The target is a gigaxonin-like protein from Montipora, possibly just one domain of it.

Target sequence: MEKEVKMKPKDVGSGEVTFFLEGKEVTANREKLSAASDFFSVLLNSNTKESKEGTIRSEFMNESIMKDVLEFANSGNVQVTKENALDLIEAADYLLMPGLKTIAGKFVEKEMLSLANCIACYYFAKRYNCDSLESVVRKFIILNFKAVTKTQDFLGLESQQAEEWIRSARVFDQTTKAASQTQPRNISMRTSM

Starting minibinder: NLRKLARELAEEEISDPEDIEEAVNLMEKLAKKAGSKRSLENLIPMFKLFIYFFIQEKRSQRQ

This is the structural model for those sequences.
């Protein structure tokens, strides 16, 4: 069941922005919201005339997630759970909130990442531009590659995607083998000995 | 093309040509802040959400 998120029109140019969430008013500091979110920075700093109140539904943002977004903007804090973490990453991507995205991404890394879900997690992080999570999950996949190739998500990959992973894992194995076995190659052992 | 995408999305929800042009300009600025790595497809949900709030902001600014 979708519910509307509204901003109060008469707060433009003031120090506050008011949202209607679940029948309640939630106020955010304009400067804090703009500092946390380039999306709202662009939206709220436009040169515009006086305006009237209006209502339009959004299919991309529910009220519960918007409440969490505003809490983060106002306080720097948010409660991340297994139920909201992915939604928070998605919202942070749409609203350009790198701080929120990082916090939620770290929760996913620490509390949700597994062999069973790491492939899906990688592509989720890539889709929503969560670079630190993407990097961590990529390393997790490569380090655990034998086990990962047996997972349902890996077996479901398109051939080109699977081949790219196999190539990446092979490069890692070669690099790891070289580092553990060799002295610097440019010092010829024959010549210097 | 970025501006073409923004205009198509804005025209679905906004009728005033002046508001359409303003929304397109702001979405171009938004895309620059989002970074150069994003495909046009990746920007669609962000642009749709921006248009949603833009319309609310515009209605709040018009009396």

All structures and changes in binding described here are computed predictions, not measurements.

Problem: In the binder's second helix, Leu30 rests on target Phe39 and Leu96. In its third, Phe54 grazes target Leu43. What do L30F and F54Y do?

Solution: The mutant scores far below the starting design. Phe30 adds target Val42, Tyr54 stays peripheral, and the binder shifts, perhaps to accommodate the new ring.

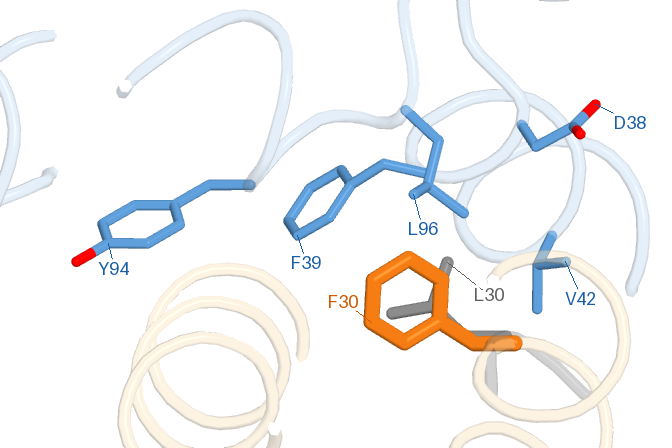
L30F near target Phe39, Val42 and Leu96, with the old side chain gray, the new one orange and target residues blue. Only one of the repeated predictions is pictured each time, with dashes for its possible hydrogen bonds; the discussion ignores those that don't recur across predictions.

Problem: Binder Glu22 brushes target Ser46 and Asn47, and binder Arg59 skims the loop around target Thr55. What about E22I with R59V?

Solution: Predicted binding is unchanged, and the starting design stays. Neither replacement holds a contact, so these fringe positions probably contribute little.

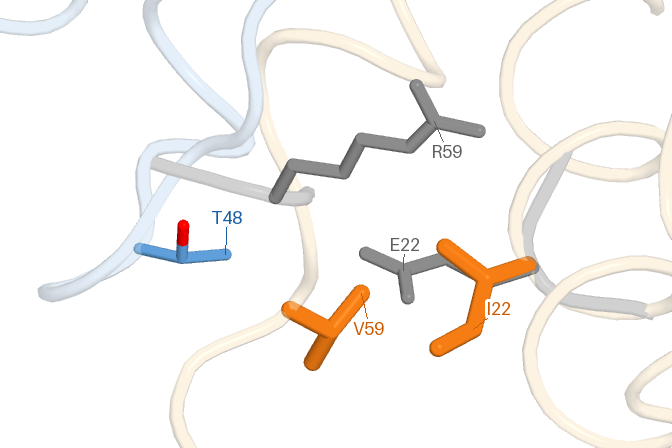
R59V and E22I with target Thr48, the old binder overlaid on the new pose.

Problem: Binder Ala34 and Met46 both touch target Leu96. How do A34Y and M46V fare?

Solution: The pair is predicted to be very harmful. Tyr34 hydrogen-bonds to the backbone of target Tyr94, and Val46 trades Leu96 for Phe39 and Tyr94. Binder Asn42 loses its backbone bond to target Arg127, suggesting the repacking disturbs neighbors.

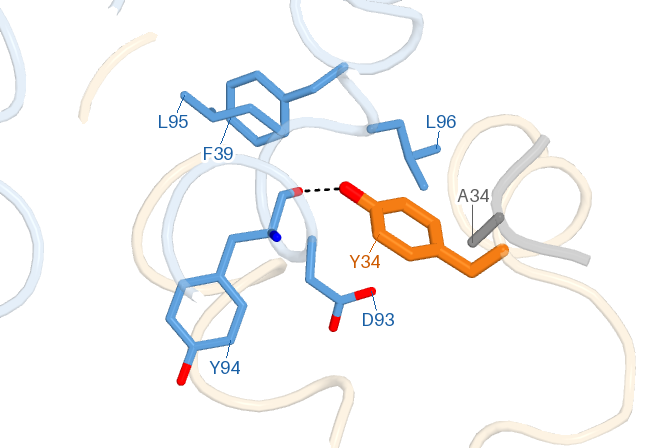
A34Y beside target Tyr94 and Leu96.

Problem: Binder Phe50 sits against target Phe39, Val42 and Leu43, and binder Ile55 against target Ile56. What follows from F50W and I55T?

Solution: This is a poorer predicted binder. Trp50 gains no partners for its extra bulk, while the smaller, polar Thr55 lets go of Ile56. Either could be responsible.

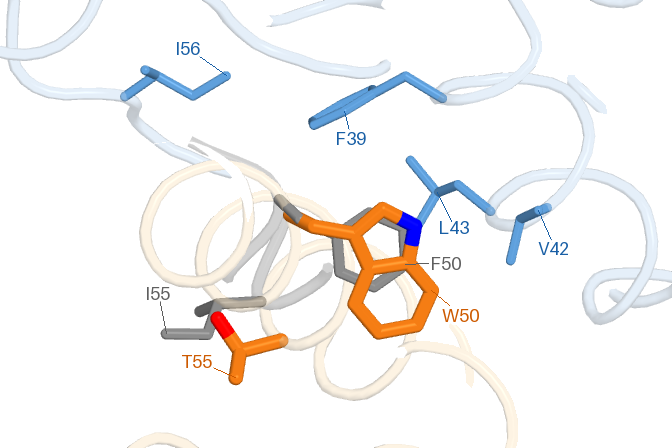
F50W and I55T with target Phe39, Val42, Leu43 and Ile56.

Problem: Binder Tyr52 hydrogen-bonds to the backbone of target Val5 and lies along Ile56, Arg57 and Ser58. What if Y52W joins E22S at the fringe?

Solution: The changes are predicted to be harmless but bring no gain. Ser22 has no lasting contact and Trp52 only grazes target Arg57 and Ser58, so the tyrosine's contacts look dispensable.

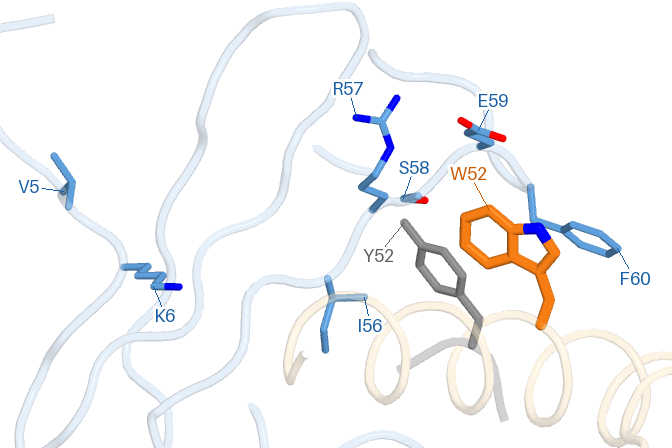
Y52W near target Val5, Arg57 and Ser58.

Problem: Binder Leu30 touches target Phe39 and Leu96, while the terminal Gln63 has no regular partner. What do L30F and Q63N give?

Solution: Predicted binding is sharply reduced. Phe30 again reaches target Val42, but binder Leu49 loses target Leu95 and binder Asn42 its bond to target Arg127. With Asn63 still free, the ring at 30 is the likely cause.

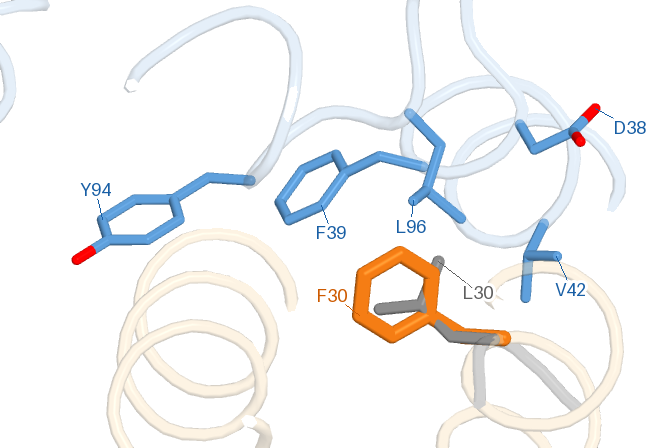
L30F among target Phe39, Val42 and Leu96.

Problem: What about L30W, in that same hydrophobic spot, with Y52M, which replaces the ring lying along target residues 56 to 58?

Solution: The mutant scores far below the best design so far. It cannot be placed reliably on the target, so contacts offer no explanation, though crowding at 30 would fit the earlier results.

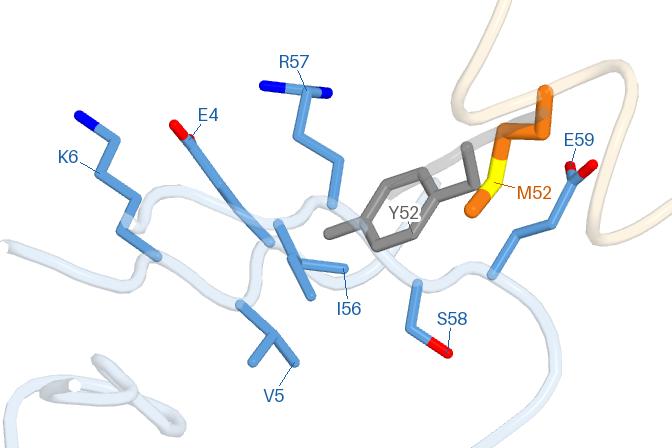
Y52M with target Val5, Ile56, Arg57 and Ser58.

Problem: Binder Arg38, in a loop, forms a salt bridge with target Asp93 near the like-charged Lys101. Binder Gln61 hydrogen-bonds to target Thr48. How do R38S and Q61K do?

Solution: They are predicted to weaken binding. Both interactions disappear, and new salt bridges from binder Lys37 and Glu41 to target Asp131 and Arg127, respectively, apparently fail to compensate.

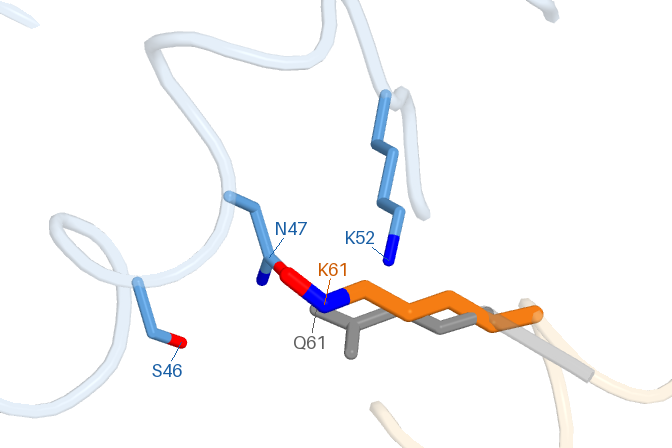
Q61K near target Ser46, Asn47 and Lys52, the old binder overlaid on the new pose.

Problem: Binder Leu26, in the second helix, meets target Val42 and Ser46, and binder Phe54 grazes target Leu43. What comes of L26F and F54D?

Solution: Predicted binding drops steeply, although both positions keep their partners. A bulky ring at 26 or a charge beside hydrophobic Leu43 could be costly, but the contacts do not settle it.

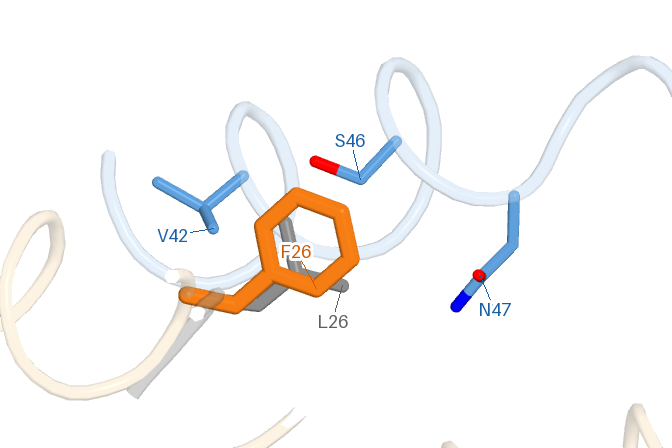
L26F beside target Val42, Ser46 and Asn47.

Problem: Binder Arg38 pairs with target Asp93, and binder Gln63 is free. What is the effect of R38K with Q63N?

Solution: The combination is predicted to be harmful. Lys38 keeps the salt bridge and adds a backbone bond to Asp93, while binder Leu49 loses target Tyr94. Positive charge alone may not replace arginine, though the free Asn63 could also matter.

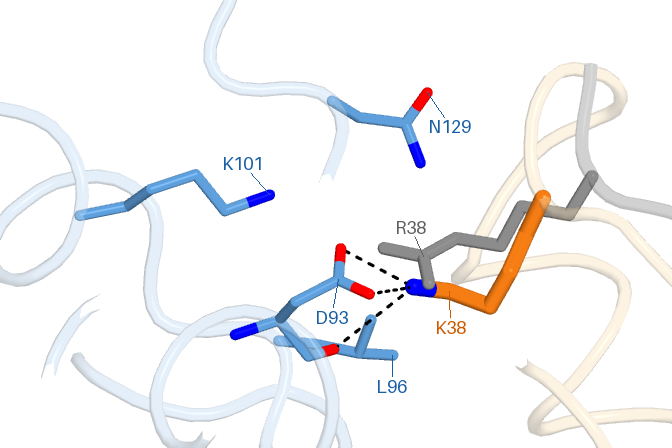
R38K with target Asp93, Lys101 and Asn129.

Problem: What happens when binder Ala34 and Met46, both against target Leu96, change through A34V and M46V?

Solution: The result is a poorer predicted binder with a shifted pose. Val34 keeps Leu96, but Val46 only skims the target. Valine may lack methionine's reach, and its branching suits helices less well.

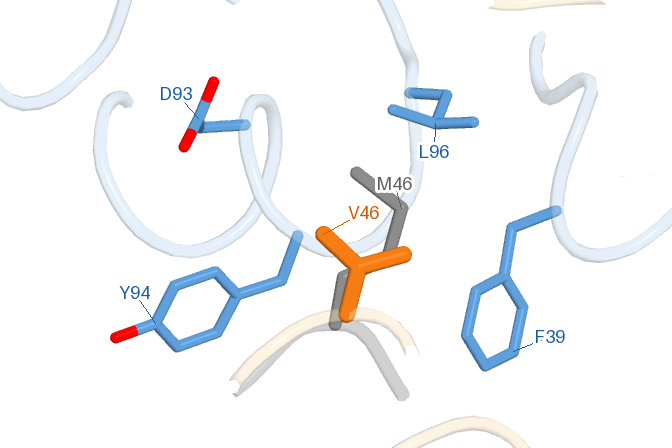
M46V near target Phe39, Asp93, Tyr94 and Leu96.

Problem: Binder Ala34 contacts target Leu96, and binder Ile55 contacts target Ile56. How about A34D with I55A?

Solution: Predicted binding is reduced. Asp34 presses a charge against a hydrophobic side chain, Ala55 hardly reaches Ile56, and binder Asn42 loses its bond to target Arg127. Each might contribute.

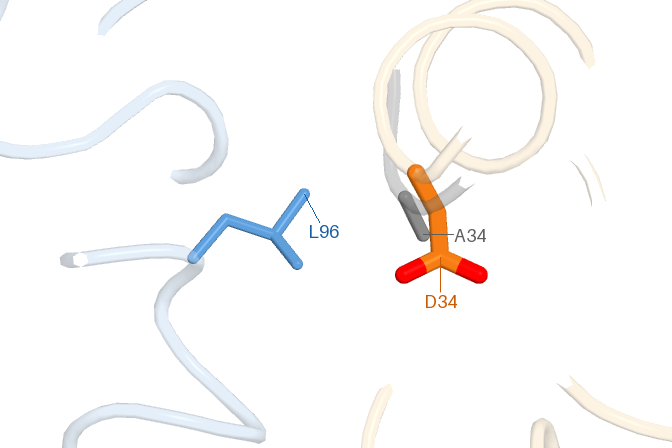
A34D next to target Leu96.

Problem: Binder Leu49, in the third helix, nestles among target Phe39, Met61, Tyr94 and Leu95. Binder Ser60 touches target Pro9. What do L49M and S60I do?

Solution: The mutant scores about level with the starting design, which stays. Met49 swaps target Leu95 for Phe60, and Ile60 has no stable contact. A flexible hydrophobic chain seems to fit this pocket comparably well.

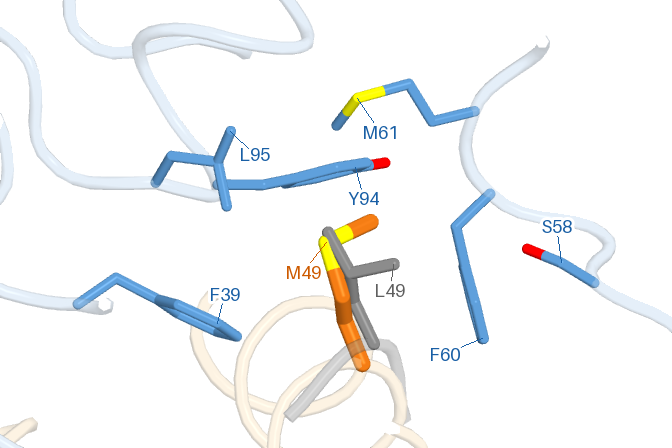
L49M among target Phe39, Phe60, Met61, Tyr94 and Leu95.

Problem: Late in the third helix, binder Glu57 lies on target Met7, and binder Ser60 on target Pro9. What about E57I and S60A?

Solution: These changes are predicted to strengthen binding, and both are carried forward. Ile57 keeps Met7 and adds target Leu43, while Ala60 just brushes target Lys52. Isoleucine plausibly suits those greasy neighbors better than glutamate, and alanine favors helices, but their shares cannot be separated.

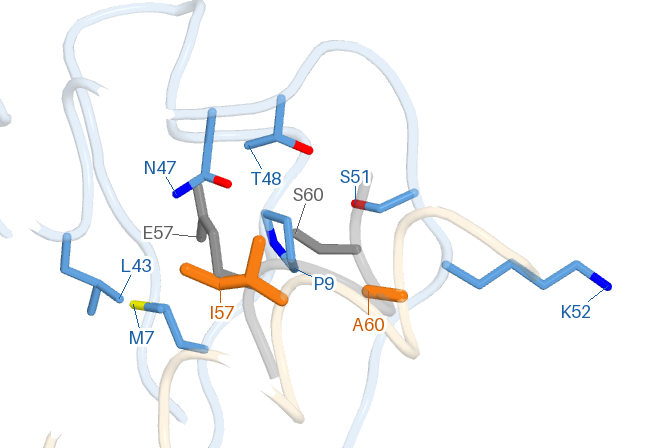
S60A and E57I with target Met7, Pro9, Leu43 and Lys52.

Problem: In the best design so far, binder Leu49 contacts target Phe39 and Tyr94, and binder Leu43 has no consistent target partner. What follows from L43I and L49Q?

Solution: The mutant scores below that design. Ile43 stays off the interface, while Gln49 gains target Phe60 and a hydrogen bond to Ser58 but loses Tyr94. A polar amide probably fits these aromatic surroundings poorly.

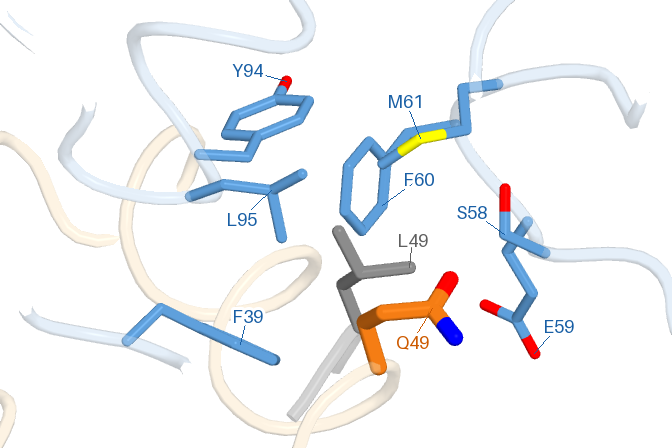
L49Q with target Phe39, Ser58, Phe60 and Tyr94.

Problem: Binder Leu26 touches target Val42 and Ser46, and binder Leu49 touches target Phe39 and Tyr94. How do L26W and L49F fare?

Solution: They are predicted to weaken binding greatly. Trp26 adds target Asn45, and Phe49 trades Tyr94 for Phe60 and Met61. Binder Lys29 and Leu30 lose target Val42 and Leu96, respectively, as if the rings unsettle the second helix.

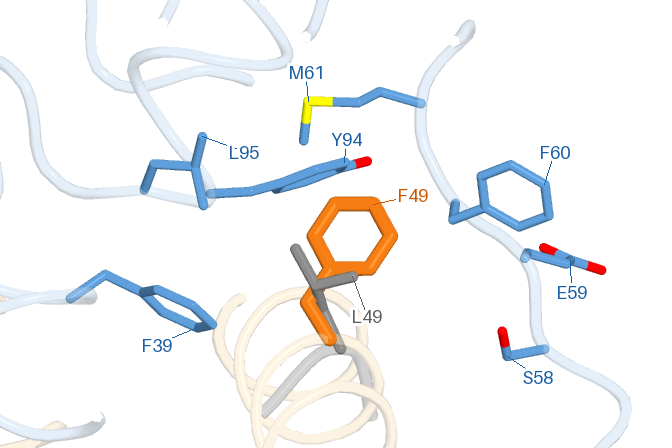
L49F among target Phe39, Phe60, Met61 and Tyr94.

Problem: Binder Lys37, in a loop, holds no target contact. Binder Tyr52 now hydrogen-bonds to the backbone of target Arg57 and Ser58. What do K37R and Y52G do?

Solution: Predicted binding is improved, and both changes are kept. Arg37 remains unengaged and Gly52 only grazes target Phe60, but binder Gln56 now bonds to the backbone of target Arg57, and binder Ile57 reaches target Glu53. Removing the ring may let this target loop settle closer, though K37R could share the credit.

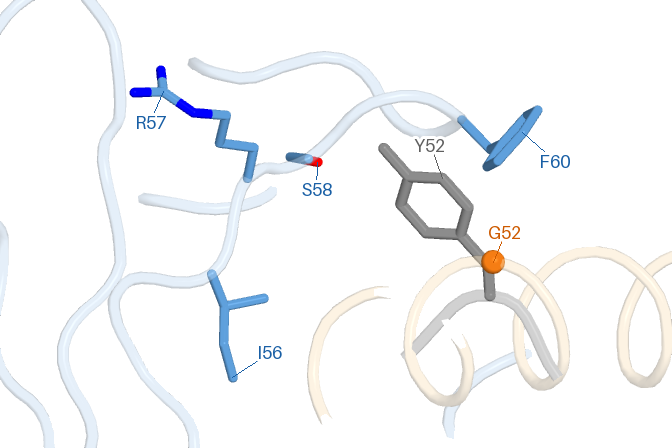
Y52G beside target Ile56, Arg57, Ser58 and Phe60.

The best design overall carries K37R, Y52G, E57I and S60A. It scores far above the start, with a confidently predicted interface.

Final sequence: NLRKLARELAEEEISDPEDIEEAVNLMEKLAKKAGSRRSLENLIPMFKLFIGFFIQIKRAQRQ

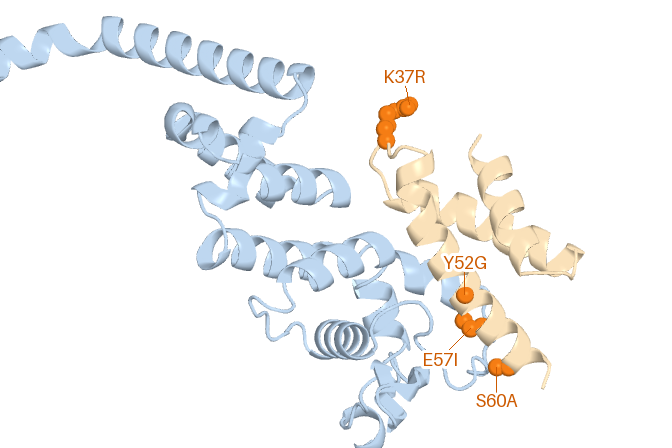
The final complex, target pale blue and binder pale orange, with changed side chains as orange spheres.

The predictions favor a closely fitted hydrophobic face over target Phe39, Val42, Leu43, Tyr94 and Leu96. On the binder, that means leucine at 26 and 30, a small alanine at 34, a long methionine at 46, leucine or methionine at 49, and phenylalanine at 50 and the untested 53. Around that face, they favor Arg38 pairing with target Asp93, Asn42 bonding to target Arg127 and Asn129, and Gln56 bonding to the backbone of target Arg57. Glycine at 52 and isoleucine at 57 also appear to suit, though neither was tested alone.

The predictions disfavor aromatic rings at binder position 30 most clearly. With less certainty, since changes came in pairs, they also argue against rings at 26 and 49, tryptophan at 50, anything larger than alanine at 34, valine at 46, and polar side chains at 49.